Side-chain swaps in a minibinder against the antitoxin HicB

The surface that this binder covered on the antitoxin HicB from Actinomyces had two parts. One was a stretch of strands bearing leucine, histidine and tryptophan side chains. The other was a helix and its following loop, where an exposed leucine lay beside several aspartates.

Target sequence: MSTYTVTVTREADAWLAQCDQEPTAHTWAPTLVALRHAIIDAIILAADLPDDAVVDMRLTAGDDLGDDVVRAIELGNRRADLHAAQVALREDTLASVRDLLDAGYSVRDVAGAVGLSPGRVTQIA

Starting binder sequence: MGEEEREILEGVEENFKDEREREEALRKVRELFELIRKVGVSEEVYRFIANGLKQTVKRPKRFVRALEVFPGFVQYIKILKARQ

This is the structural model for those sequences.
């Protein structure tokens, strides 16, 4: 579950955002891409986060958005979750390979355990 | 030019070392206060924005982030007022 949730609404030709956990973090933008950038900046300021903070946030569709936009926002959230899981799995795999090689297991045994080629295991080492 | 705007502009002159960044920040401050006057915000909102800028002017990266945020903050309020 993301630390920050952001409610998105549409008004005329503009997109509005407000962070649920930091209500003074609200902004306006002409596009959703610009809105994502702007609301992250607003959260950093409102929550007094470091300038280089990676903000864990998720868009939530407001009440008046069309169903197609709602589904697209939810799809984007699922894509972001999958990407984060892939990054974490990659990191865990690298750590496991290195730990097993350091413990003295053969390259072929490590490769078989984590489901990589022996060549790939050698590259990681 | 209001007192808050003047104090903030002076802070930019004192704290931004790079000339290009300083000129851009000065321009953005003036644009933001023009937007505020055009929209007409409550004293509370005005003070919130001005204090946020004054508290960050000694940290140029944070100040620039505030200058990117506050125009959208003001536009959001403008739209909410129009709903009435």
């Amino acid at each position: 579950m993301s630390t920050y949730t952001v409610t998105v609404t549409r008004e005329a030709d503009a997109w509005l955002a407000q962070c649920d956990q930091e209500p003074t973090a609200h902004t306006w933008a002409p596009t959703l891409v610009a809105l994502r950038h702007a609301i992250i900046d607003a959260i950093i300021l409102a929550a007094d986060l470091p300038d280089d903070a990676v903000v864990d946030m998720r868009l939530t569709a407001g009440d008046d958005l069309g169903d197609d936009v709602v589904r697209a926002i939810e799809l984007g959230n699922r894509r972001a979750d999958l990407h984060a899981a892939q990054v974490a799995l990659r990191e865990d795999t690298l750590a496991s390979v290195r730990d097993l090689l350091d413990a003295g297991y053969s390259v072929r045994d490590v490769a078989g355990a984590v489901g990589l080629s022996p060549g790939r295991v050698t590259q990681i080492a | 030019m209001g007192e808050e705007e003047r104090e903030i502009l002076e802070g930019v002159e004192e704290n931004f070392k790079d000339e290009r960044e300083r000129e851009e920040a000065l321009r953005k401050v003036r644009e933001l206060f023009e937007l505020i006057r055009k929209v007409g915000v409550s004293e509370e909102v005005y003070r919130f924005i001005a204090n946020g800028l004054k508290q960050t002017v000694k940290r140029p990266k944070r100040f620039v982030r505030a200058l990117e945020v506050f125009p959208g903050f003001v536009q959001y309020i403008k739209i909410l007022k129009a709903r009435q």

The 84-residue binder lay across both parts, mainly through its fourth helix. All structures and binding changes described here were computed predictions, not measurements. Each mutant was compared with its parent, the best design up to that point.

The first mutant, Arg65Glu, replaced a helix 4 arginine that formed salt bridges with target Asp41 and Asp51 and rested against Ile44 and Leu45. Judged against the parent, the swap conferred greatly diminished predicted binding. No reliable bound structure emerged, but a carboxylate would probably be repelled by the aspartates that had paired with the arginine.

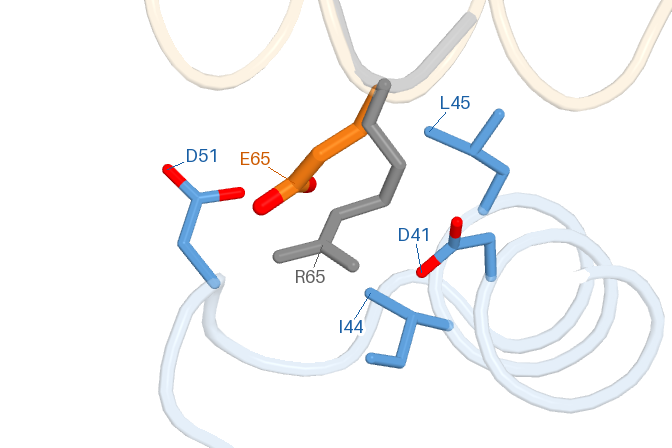
Arg65Glu laid onto the parent's pose, with the old side chain gray, the new one orange, and target Asp41, Ile44, Leu45 and Asp51 blue. Dashes in these pictures mark polar contacts in a single prediction; the text goes by what most predictions agree on, which may be fewer bonds.

Ala66Tyr/Ile79His changed an alanine that grazed target Leu45 and an isoleucine lying against target Glu11, Leu16 and Trp28, both on helix 4. The computed interface was likely worse than the parent's. The binder's placement was uncertain; tyrosine may have crowded the target helix, or histidine may have suited the largely nonpolar strand patch poorly.

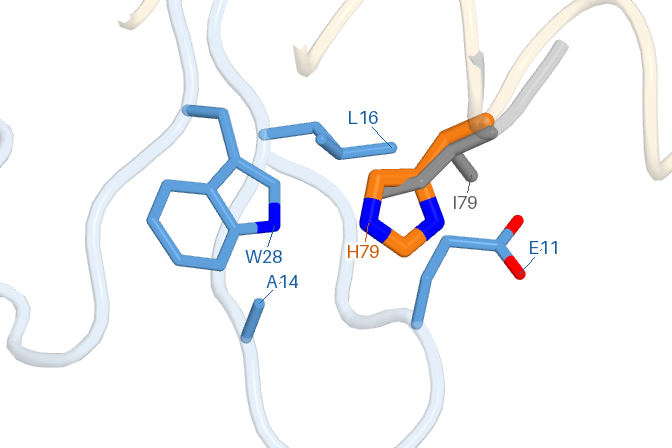
Ile79His with target Glu11, Ala14, Leu16 and Trp28.

Arg65Asn put a neutral amide in place of the arginine bridging target Asp41 and Asp51. This binder was predicted to stick far worse than the parent and could not be placed with confidence. Since asparagine brings no negative charge, losing the arginine's reach and positive charge was apparently damaging even without repulsion.

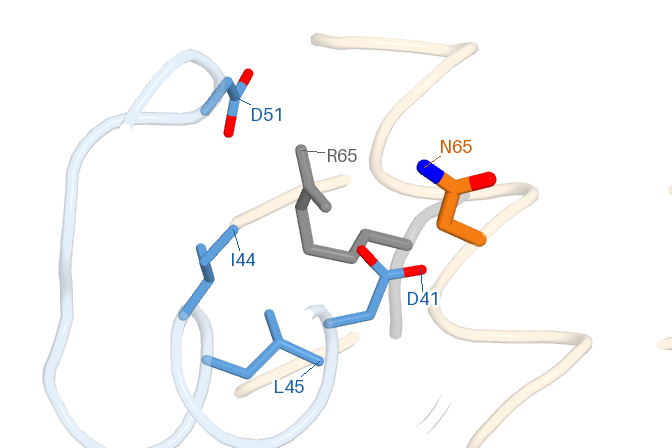
Arg65Asn with target Asp41, Ile44, Leu45 and Asp51.

Arg22Lys/Gln55Lys altered helices 2 and 3, at positions with no lasting target contact. The modelled interface was plausibly as stable as before. Neither lysine engaged the target, which probably explained the indifference, and the parent was retained.

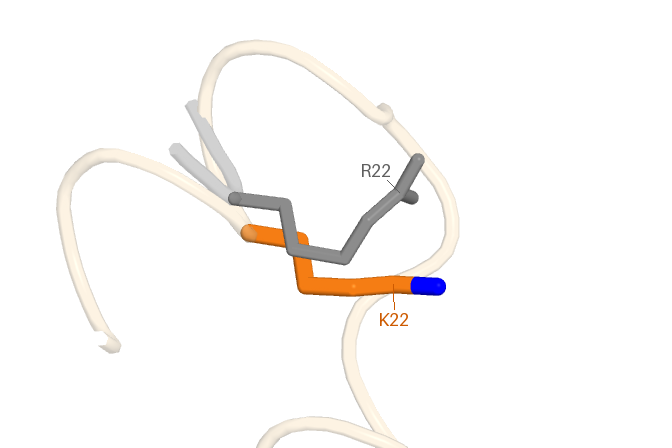
Arg22Lys, with no target residue near enough to draw.

Arg62Trp/Val69Phe introduced two aromatic side chains into helix 4. The arginine had paired with target Asp48 and Asp51 and hydrogen-bonded to the backbone of Ile44 and Leu49, while the valine sat against target Asp41, Ala42 and Leu45. With these swaps introduced, binding was expected to weaken sharply. No dependable complex was obtained, and either lost charge pairing or crowding at position 69 could have been responsible.

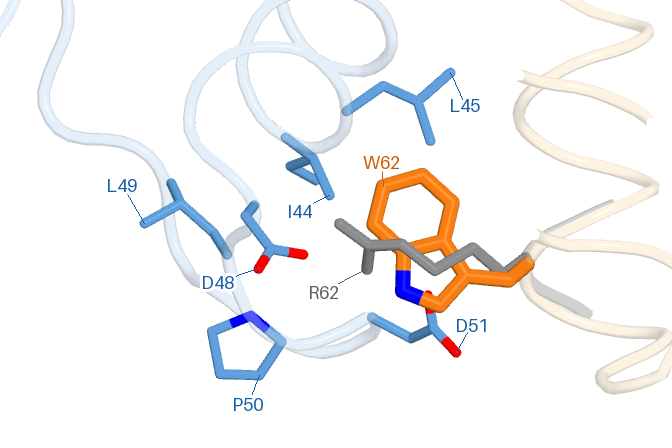
Arg62Trp laid onto the parent's pose, with target Ile44, Leu45, Asp48, Leu49 and Asp51.

Ala66Asp/Phe73Arg placed charges on helix 4, where alanine had brushed target Leu45 and phenylalanine had leaned on target His26. The mutant was predicted to hold the target much less firmly. Its contacts were unresolved, though burying either charge without a partner would plausibly be costly.

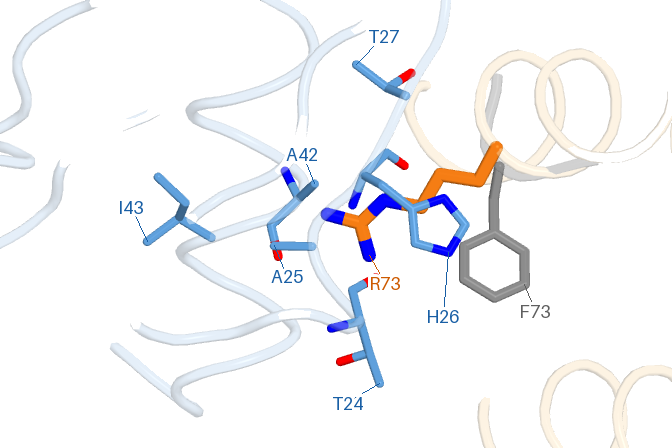
Phe73Arg laid onto the parent's pose, with target Thr24, His26, Thr27 and Ala42.

Arg62Leu/Tyr76Gly replaced the arginine at the target's acidic loop and a helix 4 tyrosine that covered target Leu16, His26 and Thr27 and hydrogen-bonded to Gln18. Relative to the parent, the pair conferred greatly diminished binding in the prediction. No convincing arrangement was found. Leucine cannot form salt bridges, and glycine both removes a ring and tends to loosen helices, so either swap may have contributed.

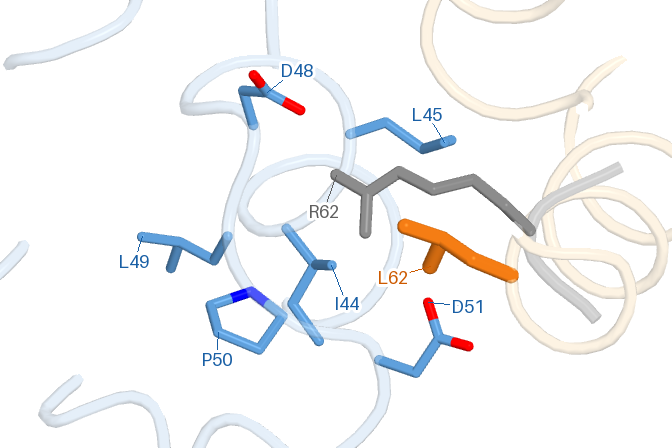
Arg62Leu with target Ile44, Leu45, Asp48, Leu49 and Asp51.

Val69Lys/Phe73Thr exchanged the valine facing target Asp41, Ala42 and Leu45 and the phenylalanine beside target His26. The predicted interface was likely worse than the parent's, and its geometry was uncertain. A long, charged lysine may have fitted the valine's site badly, but its effect could not be separated from the threonine's.

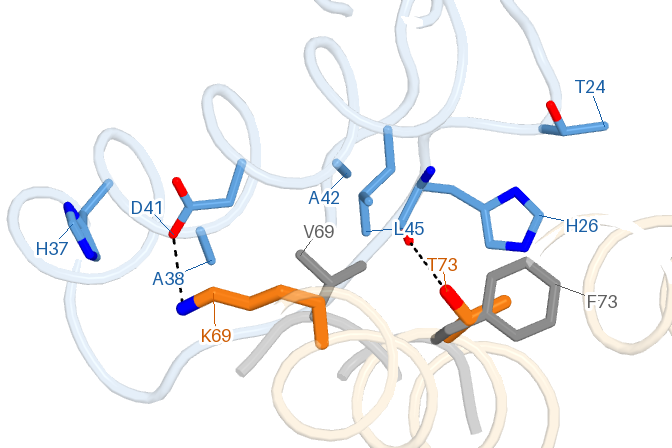
Val69Lys/Phe73Thr with target Thr24, His26, Asp41, Ala42 and Leu45.

Phe48Tyr/Arg62Lys added a hydroxyl to a helix 3 ring that scarcely reached target Thr24, and replaced the arginine paired with target Asp48 and Asp51. This binder was predicted to stick better and became the parent. Tyr48 lay against target Thr24 and hydrogen-bonded to it, while Lys62 kept both salt bridges and the backbone bond to target Leu49. Binder Ala66 and Phe70 settled onto target Leu45, although Arg65 lost its packing against target Asp41. The tyrosine's new contact was a plausible source of the gain, but neither swap was tested alone.

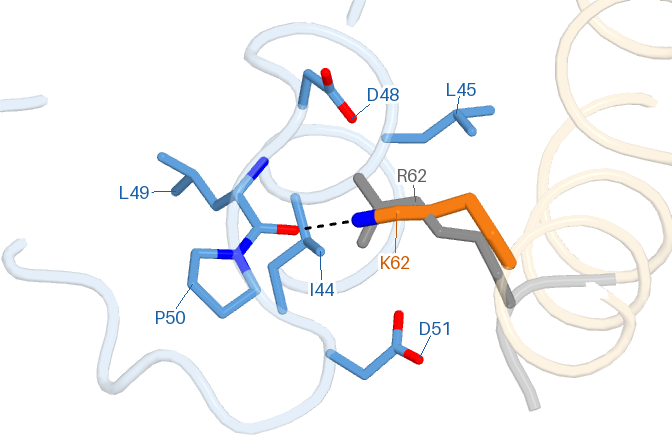
Arg62Lys with target Ile44, Leu45, Asp48, Leu49 and Asp51.

Phe73Ser removed a ring that, in this parent, touched target Thr24 and His26. The modelled interface was plausibly more stable, and the swap was carried forward. Ser73 hydrogen-bonded to both the backbone and the side chain of target His26. A small hydroxyl side chain probably suited this strand because it could satisfy polar groups that a phenyl ring merely covered.

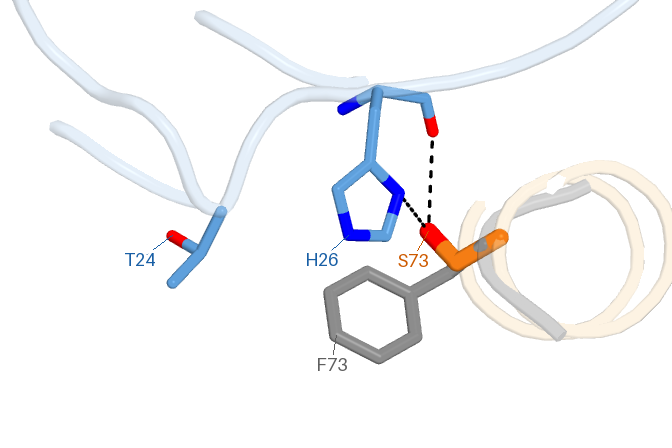
Phe73Ser with target Thr24 and His26.

Gln75Leu/Tyr76Trp changed neighbours on helix 4, the glutamine lying on target Trp28 and the tyrosine on target Leu16, His26 and Thr27. Once both were introduced, binding was expected to weaken greatly. Yet Leu75 and Trp76 kept those contacts, and Trp76 also reached target Gln18 and hydrogen-bonded to the backbone of Ala17. The contacts did not explain the loss.

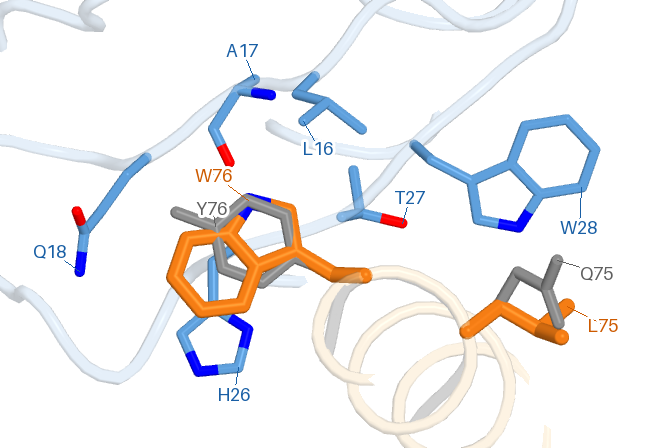
Gln75Leu/Tyr76Trp with target Leu16, Ala17, Gln18, His26, Thr27 and Trp28.

Gln75Ala/Arg83Lys trimmed the glutamine on target Trp28 and replaced the arginine that paired with target Glu11 from the end of helix 4. The mutant was predicted to hold the target about as firmly, and the parent stayed. Ala75 still met the tryptophan and Lys83 kept the salt bridge, suggesting that neither original side chain was essential. Elsewhere, binder Tyr48 and Ser73 lost hydrogen bonds to target side chains with little net effect.

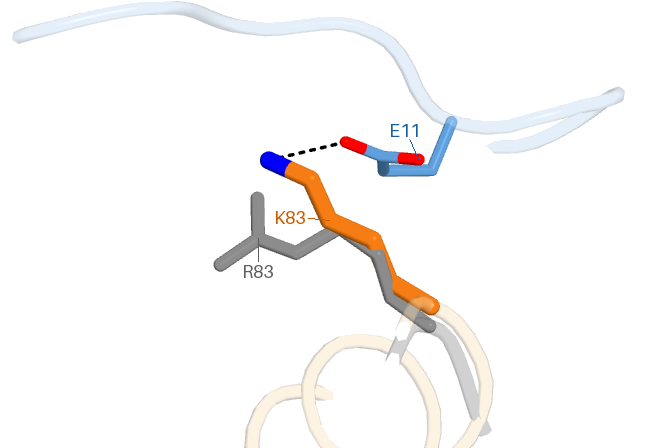
Arg83Lys with target Glu11.

Lys62Arg/Phe70Tyr returned arginine to the position paired with target Asp48 and Asp51, and added a hydroxyl to the helix 4 ring on target Leu45. Judged against the parent, the pair conferred improved predicted binding, and both swaps were kept. Arg62 regained contact with target Leu45 and the backbone of Ile44, while Tyr70 stayed on Leu45. Binder Tyr48 gained contact with target Ala46, but Tyr48 and Ser73 lost their bonds to target side chains, and binder Arg59 lost a salt bridge to target Asp48. Arginine's broad, hydrogen-donating tip may have fitted the loop better than lysine's amine, although Tyr70 could also have contributed.

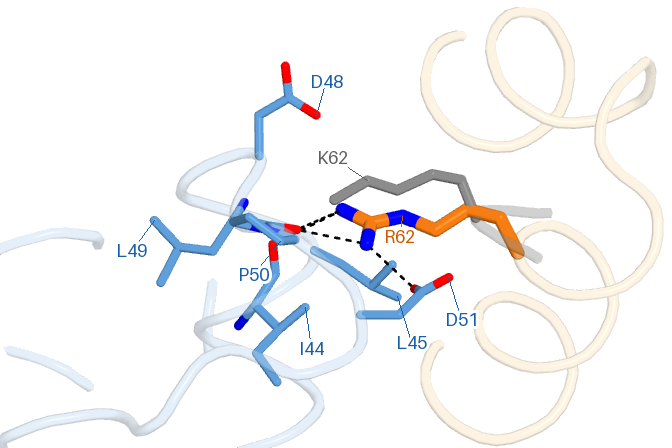
Lys62Arg with target Ile44, Leu45, Asp48, Leu49 and Asp51.

Ile77His/Leu80Met replaced two branched helix 4 residues resting on target His26 and Leu16, respectively. The computed interface was likely far worse than the parent's. His77 kept its contact and added a hydrogen bond to target His26, but Met80 only skimmed target Leu16, and binder Tyr48 left target Ala46. The new bond may have been too little to offset poorer nonpolar packing.

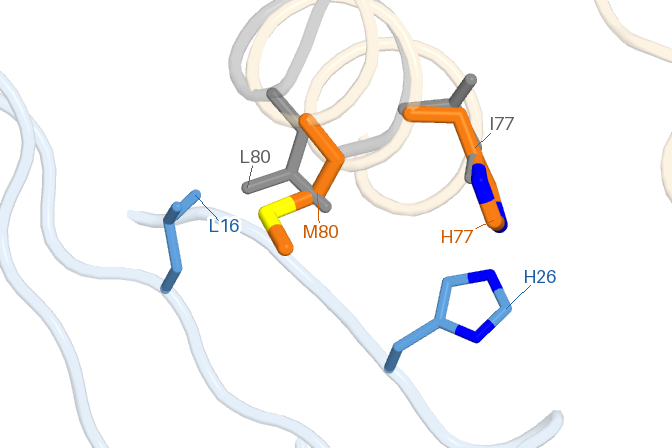
Ile77His/Leu80Met with target Leu16 and His26.

Gly72Asn added a side chain where helix 4 had only faint contact with target His26, Thr27 and Trp28. This binder was predicted to stick about as well as the parent, which was retained. Asn72 touched and hydrogen-bonded to target Trp28, and binder Glu44 met target Thr24. The bond perhaps only repaid the cost of displacing water.

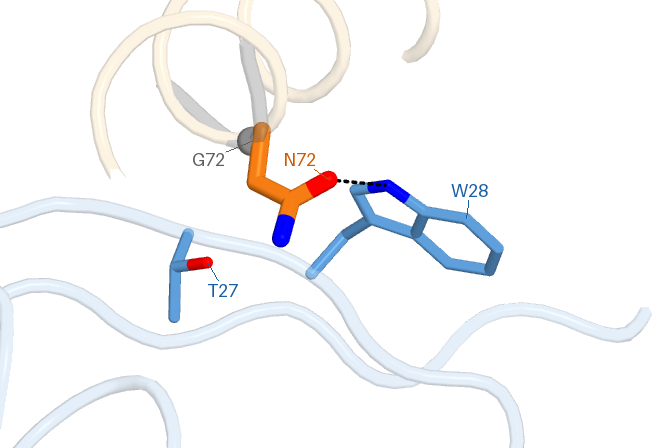
Gly72Asn with target Thr27 and Trp28.

Gly72Tyr put a large ring at the same lightly contacting position near target Trp28. The mutant held the target about as firmly in the prediction and was not carried forward. Tyr72 lay against the tryptophan, while binder Gln75 traded its packing there for a hydrogen bond and binder Arg65 lost contact with target Leu45. Gains and losses may have cancelled.

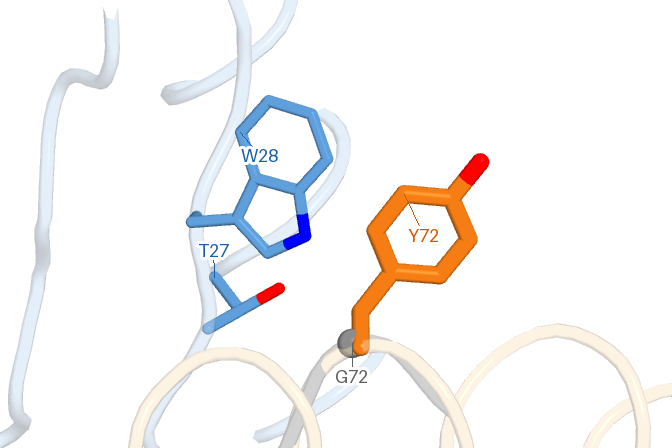
Gly72Tyr with target Thr27 and Trp28.

The best design overall was therefore the one produced by Lys62Arg/Phe70Tyr. It differed from the start by Phe48Tyr/Phe70Tyr/Phe73Ser, had a confidently modelled interface, and was predicted to bind far better.

Final binder sequence: MGEEEREILEGVEENFKDEREREEALRKVRELFELIRKVGVSEEVYRYIANGLKQTVKRPKRFVRALEVYPGSVQYIKILKARQ

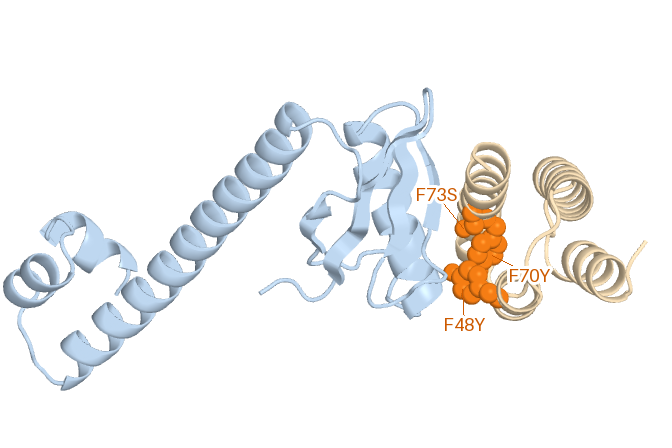
The final complex, with the target pale blue, the binder pale orange, and side chains that differ from the start as orange spheres.

Against this target, the predictions favored a binder helix with positive charge at one end and close packing along its length. Arginines at binder positions 62 and 65 served target Asp41, Asp48 and Asp51, with lysine tolerated at 62. A compact valine at 69 and a tyrosine at 70 covered target Leu45, while Tyr48 reached from helix 3 to target Thr24 and Ala46. Over the strands, the favored binder residues were a small hydrogen-bonding serine at 73, tyrosine at 76, branched nonpolar side chains at 77, 79 and 80, and a positive charge at 83 for target Glu11. Added bulk at 72 brought no predicted gain.

The clearest thing to avoid was an acidic or short neutral residue at binder position 65. On the less direct evidence of paired swaps, the predictions also disfavored uncharged residues at 62, bulk or charge at 66 and 69, arginine at 73, glycine or tryptophan at 76, and replacement of the branched side chains at 77, 79 and 80.